The surface this antibody Fv covers on ribosome-binding factor A, from Pseudomonadota, is mostly helical, with neighbouring loops and strands, and sets an exposed phenylalanine among charged and polar side chains. Every structure and binding outcome here is computed, and nothing is measured.

Target: MAKESSRTYRVADQIQRELADILRSGVKDPRLPEMVTISDVSVSRDLSVATIYFTLVDKERRQDADFVLNRAAGFIRTELSRRIQLRSVPQLRFRYDDSIEKGEHIESLIQSALESDRYSRN

Starting design: VH: EVKLLESGPGLVAPSESLSITCTISGFSMSTSVFSWIRQPPGKGLEWLGVILAAGYTDFNSLFKSRLSITRDNSKSQVFLEMDSLQTDDTAMYYCAKLGGSYDPEYWGQGTSVTVSS VL: EIVMTQSPKFMSTSIGDRVNITCKATQNVELFLTWYQQKPGQSPQALIFLTDDRDTGVPARFTGSGSGTDFTLTINNVKSEDLADYFCLQDSNNEFTFGSGTKLEIK

Modelled complex:
């Protein structure tokens, strides 16, 4: 477990670094929103699949980015294979990272509960 | 809940144009990607094209010269236009909203279009 | 051009059975395969995205597997409401290509 976790973290970290560069300079699709940032990479235990989480400044374009990135996944994987010394590069899945939106929602629920509790005790 | 409703002419004469309106409710247009798909009677599904939230389009290469897809976010509508219809364009026409996995997830009930003289 | 071939074209099964429906691509489509169910007289409904990711509300008895060119939809413990046509869809290459379809009948 520890060795497998360390190996998957090293692969994920390497993928994240190379993908950041590939997205910055290599993907020239006008449909892709600007300022796509990779926030995390999760690699499956058998190293066959990597889930690439991304964020955007313009979150209204998140589904556009999802569409464009995943349709370019084969091209991006080929570019990745030229940069990473792995026998087999994982297949790529891109997903919008909604953790910030979820965190804001949870905070709003907490504030609503605290406000309700405060009034009830007062 | 997301709802999509197609509205089209029903019957079209050969060589004429088709216009179908998809009206969306229960979801934000500004983030949504839509696709048009058709199903000829007793046959499988054929993808026609897609329109992104920013208005970019892409089309099935077999139909690209005859298709136009546009959207009006303020009216919650997506439009399909197809030129030079022939009898083999007879089909059920669907609009669909793509989900977070970038494939069609929510489908309308479809509108039947018959091309006949 | 990527062609998606489904097998079998027709299948008749009994309630409670386990059913496998396959979809084969002429080129590597990676994980970008979706399964749809179309009940008689209805529009398609999504079952499974990205090979194995069930859509919200889809029963766990529907599972997907595969990668690359070979994909399988498995229906465990078939129920009467599973009478439908089933389609795969690939979208790995800027075009959507639907499979030829499988008609599932319940004895």
């Amino acid at each position: 477990m520890a060795k497998e976790s360390s190996r998957t973290y090293r692969v994920a970290d390497q993928i994240q670094r190379e993908l950041a560069d590939i997205l910055r300079s290599g993907v020239k699709d006008p449909r892709l929103p600007e300022m796509v940032t990779i926030s995390d990479v999760s690699v499956s235990r058998d190293l066959s699949v990597a889930t690439i989480y991304f964020t955007l400044v313009d979150k209204e374009r998140r589904q556009d980015a999802d569409f464009v990135l995943n349709r370019a996944a084969g091209f991006i994987r080929t570019e990745l294979s030229r940069r990473i010394q792995l026998r087999s590069v994982p297949q790529l899945r891109f997903r919008y990272d909604d953790s910030i939106e979820k965190g804001e929602h949870i905070e709003s629920l907490i504030q609503s509960a605290l406000e309700s509790d405060r009034y009830s005790r007062n | 809940e997301v709802k999509l409703l197609e509205s089209g002419p029903g019957l079209v004469a050969p060589s004429e144009s088709l216009s179908i309106t998809c009206t969306i409710s229960g979801f934000s247009m500004s983030t949504s990607v839509f696709s048009w798909i058709r199903q000829p009677p007793g046959k499988g599904l054929e993808w026609l094209g897609v329109i992104l939230a920013a208005g970019y389009t892409d089309f099935n290469s077999l139909f690209k010269s005859r298709l136009s897809i546009t959207r009006d976010n303020s009216k919650s509508q997506v439009f399909l236009e197809m030129d030079s219809l022939q009898t083999d364009d007879t089909a059920m026409y669907y609009c669909a909203k793509l989900g977070g996995s970038y494939d069609p997830e929510y489908w309308g009930q479809g509108t039947s279009v018959t091309v006949s003289s | 051009e990527i062609v998606m071939t489904q097998s079998p074209k027709f299948m008749s099964t009994s309630i409670g059975d386990r059913v496998n429906i396959t979809c084969k691509a002429t080129q590597n489509v990676e994980l970008f395969l979706t399964w749809y169910q179309q009940k008689p007289g209805q529009s398609p409904q999504a079952l499974i995205f990205l090979t194995d990711d069930r859509d919200t509300g889809v029963p766990a008895r529907f599972t997907g597997s595969g990668s690359g060119t070979d994909f399988t939809l498995t229906i465990n413990n078939v129920k009467s409401e599973d009478l439908a046509d089933y389609f795969c869809l690939q979208d790995s290459n800027n075009e959507f290509t639907f499979g030829s379809g499988t008609k599932l009948e319940i004895k």

Numbering is sequential along each chain, not by an antibody scheme. Each round mutates the parent, the best design so far, and is compared with it.

Round 1. Heavy-chain L52 rests against target R31, D64 and F67, G100 grazes target Q63 and D66, and Y102 meets target F67 and N70. What follows from L to V at position 52, G to L at 100 and Y to P at 102?

Result: Predicted binding is greatly reduced, and the parent stays. No reliable arrangement of the complex emerges, so the responsible mutation is unclear.

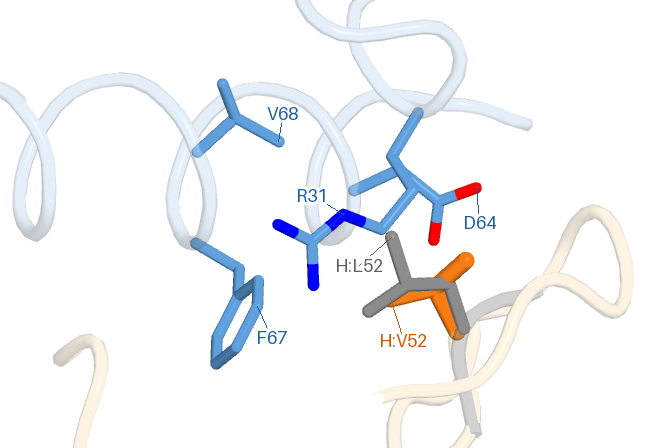
Heavy-chain L (gray) to V (orange) at position 52, with target R31, D64, F67 and V68 (blue). Dashes in these pictures mark polar contacts in a single prediction; the description keeps to bonds found in a majority of the models.

Round 2. Heavy-chain Y102 lies against target F67 and N70. What does Y to S at position 102 do alone?

Result: The modelled interface improves greatly, and this becomes the parent. Serine still touches target F67 and hydrogen-bonds to its backbone and to D66, while its own backbone bonds to target R71. A small polar residue probably lets the loop settle closer to the helix.

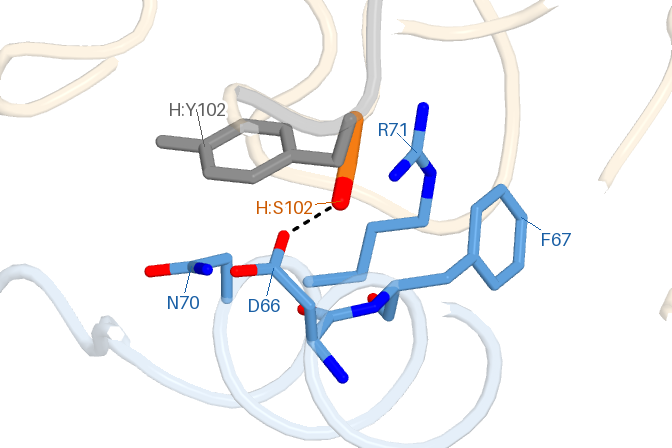
Heavy-chain Y to S at position 102, with target D66, F67, N70 and R71.

Round 3. Heavy-chain G100 only brushes target Q63 and D66. How does G to S at position 100 fare?

Result: Predicted binding is essentially unchanged, so the parent stands. Serine finds no lasting contact, which may explain the indifference.

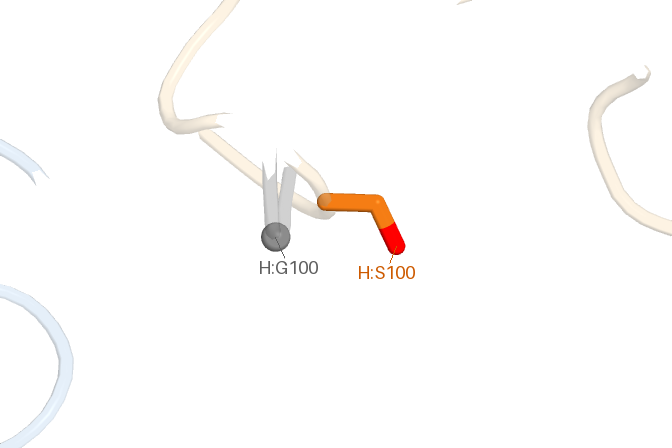
Heavy-chain G to S at position 100.

Round 4. Heavy-chain Y56 leans on target R31, which light-chain N94 scarcely reaches. What about Y to F at position 56 with N to D at 94?

Result: The pair is predicted to be beneficial and is carried forward. Phenylalanine covers target P30 and R31, while aspartate forms a salt bridge with R31 and a backbone hydrogen bond to target R71. Either charge pairing or wider nonpolar contact could be responsible.

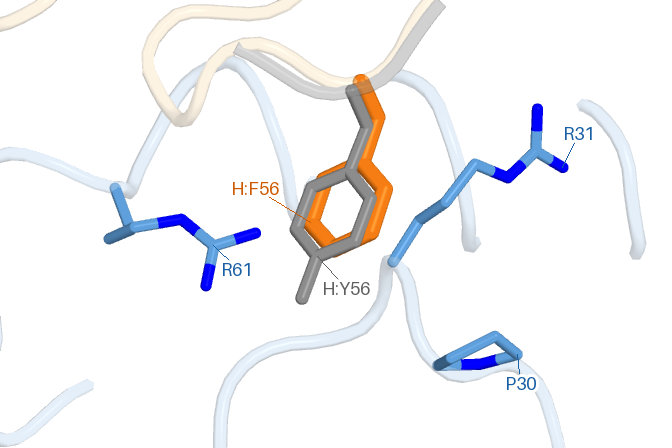
Heavy-chain Y to F at position 56, with target P30, R31 and R61.

Round 5. The backbone of heavy-chain G99 hydrogen-bonds to target Q63. What happens with G to A at position 99?

Result: The mutation is expected to hurt and is dropped. Alanine keeps no steady target contact, perhaps because the bond needs a backbone shape that glycine adopts more easily.

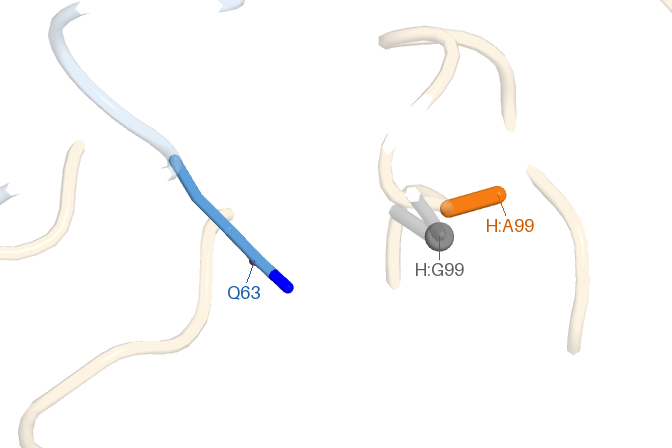
Heavy-chain G to A at position 99, with target Q63.

Round 6. Heavy-chain T31 touches target E60 and R62, heavy-chain V33 target Q63, and light-chain F32 target N70 and A73. How do T to D at position 31, V to N at 33 and F to M at 32 fare together?

Result: The variant comes out far behind in the prediction and is discarded. Aspartate pairs with target R62 and asparagine bonds to the Q63 backbone, but methionine loses A73. Hydrogen bonds from heavy-chain S30 to target E60, and from heavy-chain L98 and G99 to target Q63, also vanish, suggesting that the loops shift.

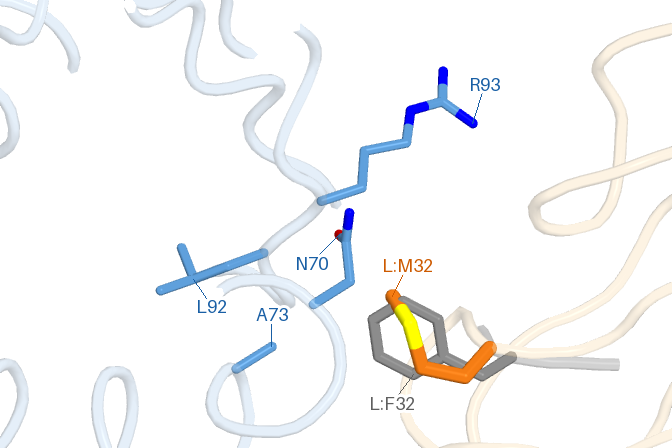
Light-chain F to M at position 32, with target N70, A73, L92 and R93.

Round 7. Heavy-chain L52 contacts target R31, D64 and F67, heavy-chain A54 meets target R61 and D64, and light-chain S92 skims target N70 and R71. What comes of L to F at position 52, A to D at 54 and S to Q at 92?

Result: The set is predicted to be strongly deleterious and is not kept. The antibody cannot be placed with confidence, so crowding by phenylalanine or repulsion between aspartate and target D64 remains conjecture.

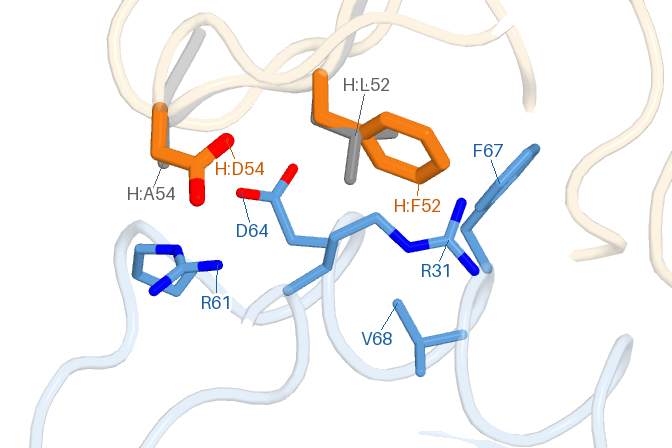
Heavy-chain L to F at position 52 and A to D at 54, laid onto the parent's pose, with target R31, R61, D64 and F67.

Round 8. Heavy-chain V33 sits against target Q63. What is the effect of V to I at position 33?

Result: It is predicted to be neutral, and valine stays. The longer isoleucine also reaches target F67, without evident benefit.

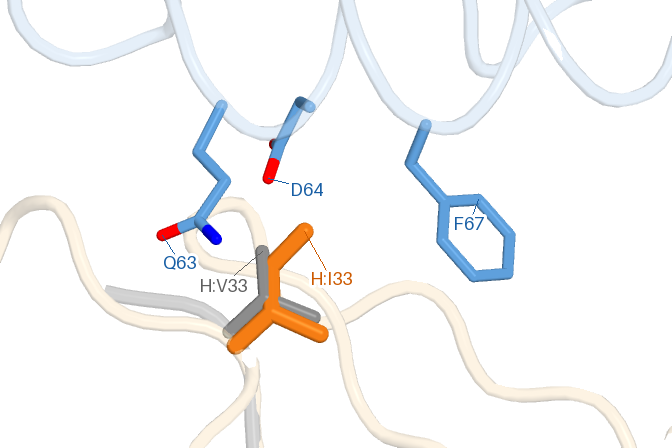
Heavy-chain V to I at position 33, with target Q63, D64 and F67.

Round 9. Heavy-chain A54 touches target R61 and bonds through its backbone to target D64. How does A to V at position 54 compare?

Result: The modelled interface deteriorates, so alanine remains. Valine keeps both contacts, but heavy-chain F56 leaves target P30 and heavy-chain L98 loses its bond to target Q63. The branched side chain may nudge the antibody out of position.

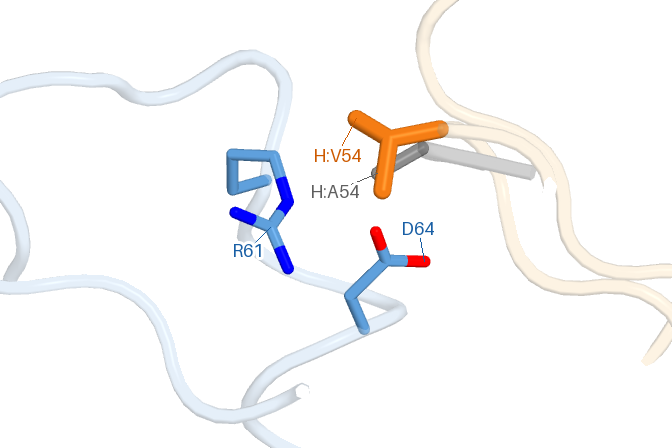
Heavy-chain A to V at position 54, with target R61 and D64.

Round 10. Heavy-chain T31 contacts target E60 and R62, and the heavy-chain A53 backbone bonds to target D64. What about T to S at position 31 with A to S at 53?

Result: Predicted binding is reduced, and neither is kept. Heavy-chain S31 loses target R62, while S53 adds a hydrogen bond to target D64. That bond may not repay the cost of taking a hydroxyl out of water.

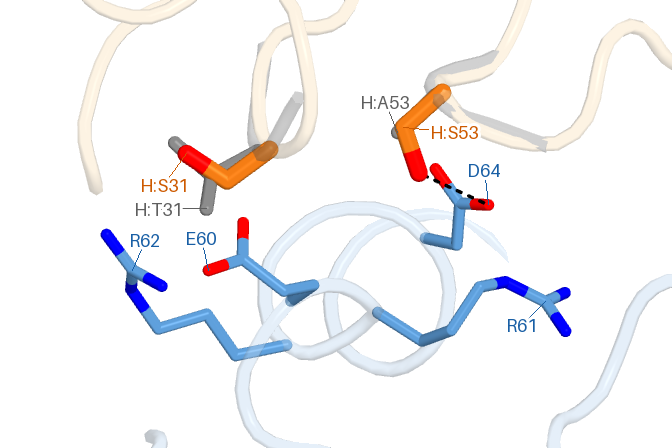
Heavy-chain T to S at position 31 and A to S at 53, with target E60, R61, R62 and D64.

Round 11. Heavy-chain L52 nestles among target R31, D64 and F67, while heavy-chain G100 grazes target Q63 and D66. What do L to Q at position 52 and G to N at 100 bring?

Result: The pair is expected to hurt badly, and the parent holds. Glutamine keeps target D64 and F67 and bonds to R61, but leaves R31, which also loses its salt bridge to light-chain D94. Asparagine hardly engages, so leucine's removal seems the likelier cause, though it is not isolated.

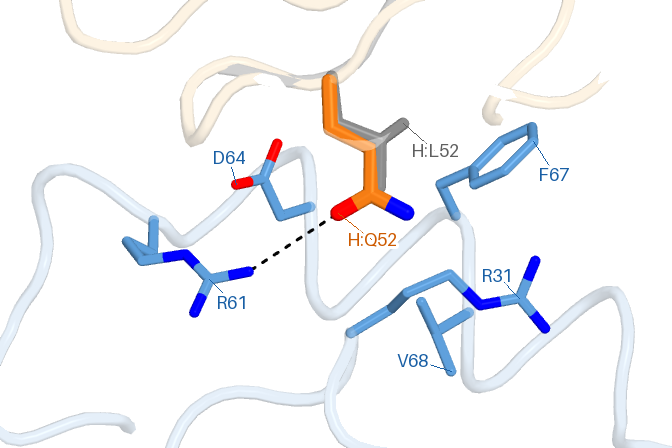
Heavy-chain L to Q at position 52, with target R31, R61, D64 and F67.

Round 12. Heavy-chain S30 hydrogen-bonds to target E60. What does S to R at position 30 do?

Result: The variant comes out about level in the prediction and is not adopted. Arginine forms a salt bridge with target E60, and the heavy-chain V33 backbone gains a bond to target Q63. Immobilising a long, flexible side chain may offset these gains.

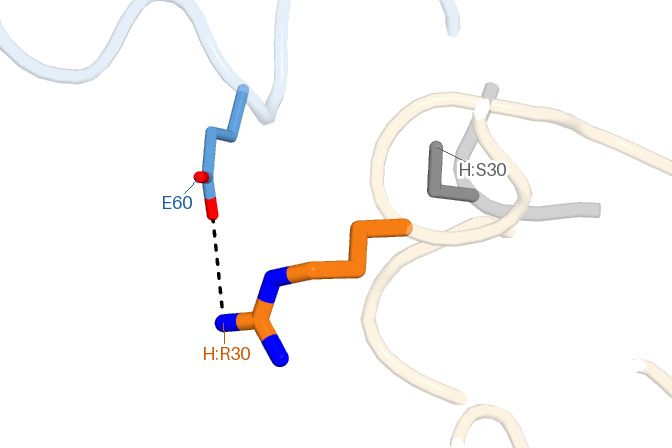
Heavy-chain S to R at position 30, with target E60.

Round 13. Heavy-chain V33 contacts target Q63, heavy-chain G100 brushes target Q63 and D66, and light-chain D53 pairs with target R95. What follows from V to I at position 33, G to S at 100 and D to E at 53?

Result: Predicted binding is improved, and all three enter the parent. Isoleucine adds target F67, serine remains marginal, and glutamate pairs with target R93 instead. The heavy-chain mutations each look neutral alone, which points to glutamate's longer reach or to a combined effect.

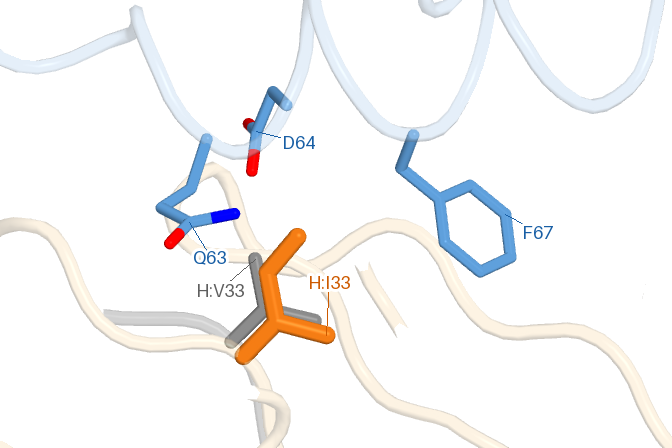
Heavy-chain V to I at position 33, with target Q63, D64 and F67.

Round 14. Heavy-chain L52 lies against target R31, D64 and F67. How does L to D at position 52 fare?

Result: The modelled interface deteriorates sharply, and leucine stays. No trustworthy pose is found, but a negative charge plausibly suits neither the target's F67 ring nor its acidic D64.

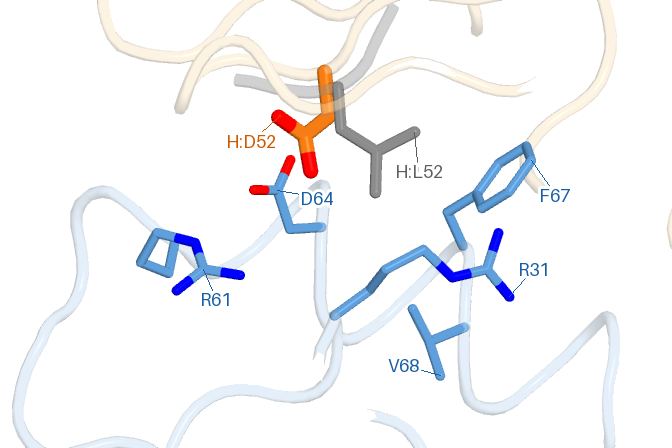
Heavy-chain L to D at position 52, laid onto the parent's pose, with target R31, R61, D64 and F67.

Round 15. Heavy-chain T31 rests on target E60 and R62. What does T to S at position 31 do alone?

Result: Predicted binding is about unchanged, and the parent is retained. Serine touches target E60 and hydrogen-bonds to R62, so threonine's methyl seems dispensable. This casts suspicion on heavy-chain S53 in round 10, although the parents differ.

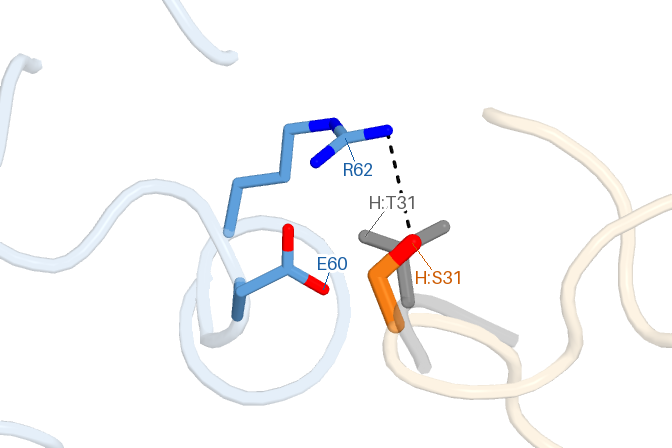
Heavy-chain T to S at position 31, with target E60 and R62.

The best design comes from round 13 and is far ahead of the start in the prediction, with a confidently modelled interface. It carries heavy-chain I33, F56, S100 and S102, and light-chain E53 and D94.

Final design: VH: EVKLLESGPGLVAPSESLSITCTISGFSMSTSIFSWIRQPPGKGLEWLGVILAAGFTDFNSLFKSRLSITRDNSKSQVFLEMDSLQTDDTAMYYCAKLGSSSDPEYWGQGTSVTVSS VL: EIVMTQSPKFMSTSIGDRVNITCKATQNVELFLTWYQQKPGQSPQALIFLTDERDTGVPARFTGSGSGTDFTLTINNVKSEDLADYFCLQDSNDEFTFGSGTKLEIK

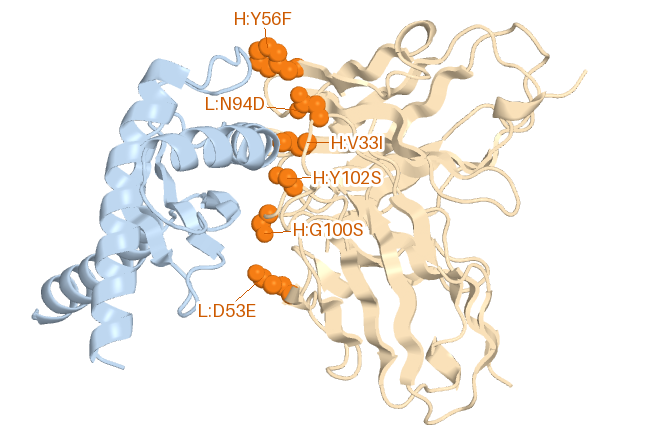
The final complex, with the target pale blue, the binder pale orange and side chains that differ from the start as orange spheres.

The predictions favor a nonpolar cradle around target F67, built from heavy-chain V50, L52 and L98 and light-chain F96, with either valine or isoleucine at heavy-chain position 33. Beside it, small polar serine at heavy-chain position 102 gives the clearest gain. They also favor acidic partners for the target's arginines: heavy-chain D58 and light-chain D94 for R31, and light-chain D91, E30 and E53 for R71, R77 and R93 respectively.

Heavy-chain positions 30, 31 and 100 tolerate some change. The predictions disfavor extra bulk at heavy-chain A54 and G99, and possibly A53, whose backbones bond to target D64 or Q63. Above all, they favor keeping heavy-chain L52, since every variant lacking it falls far behind, although only aspartate is tested there alone.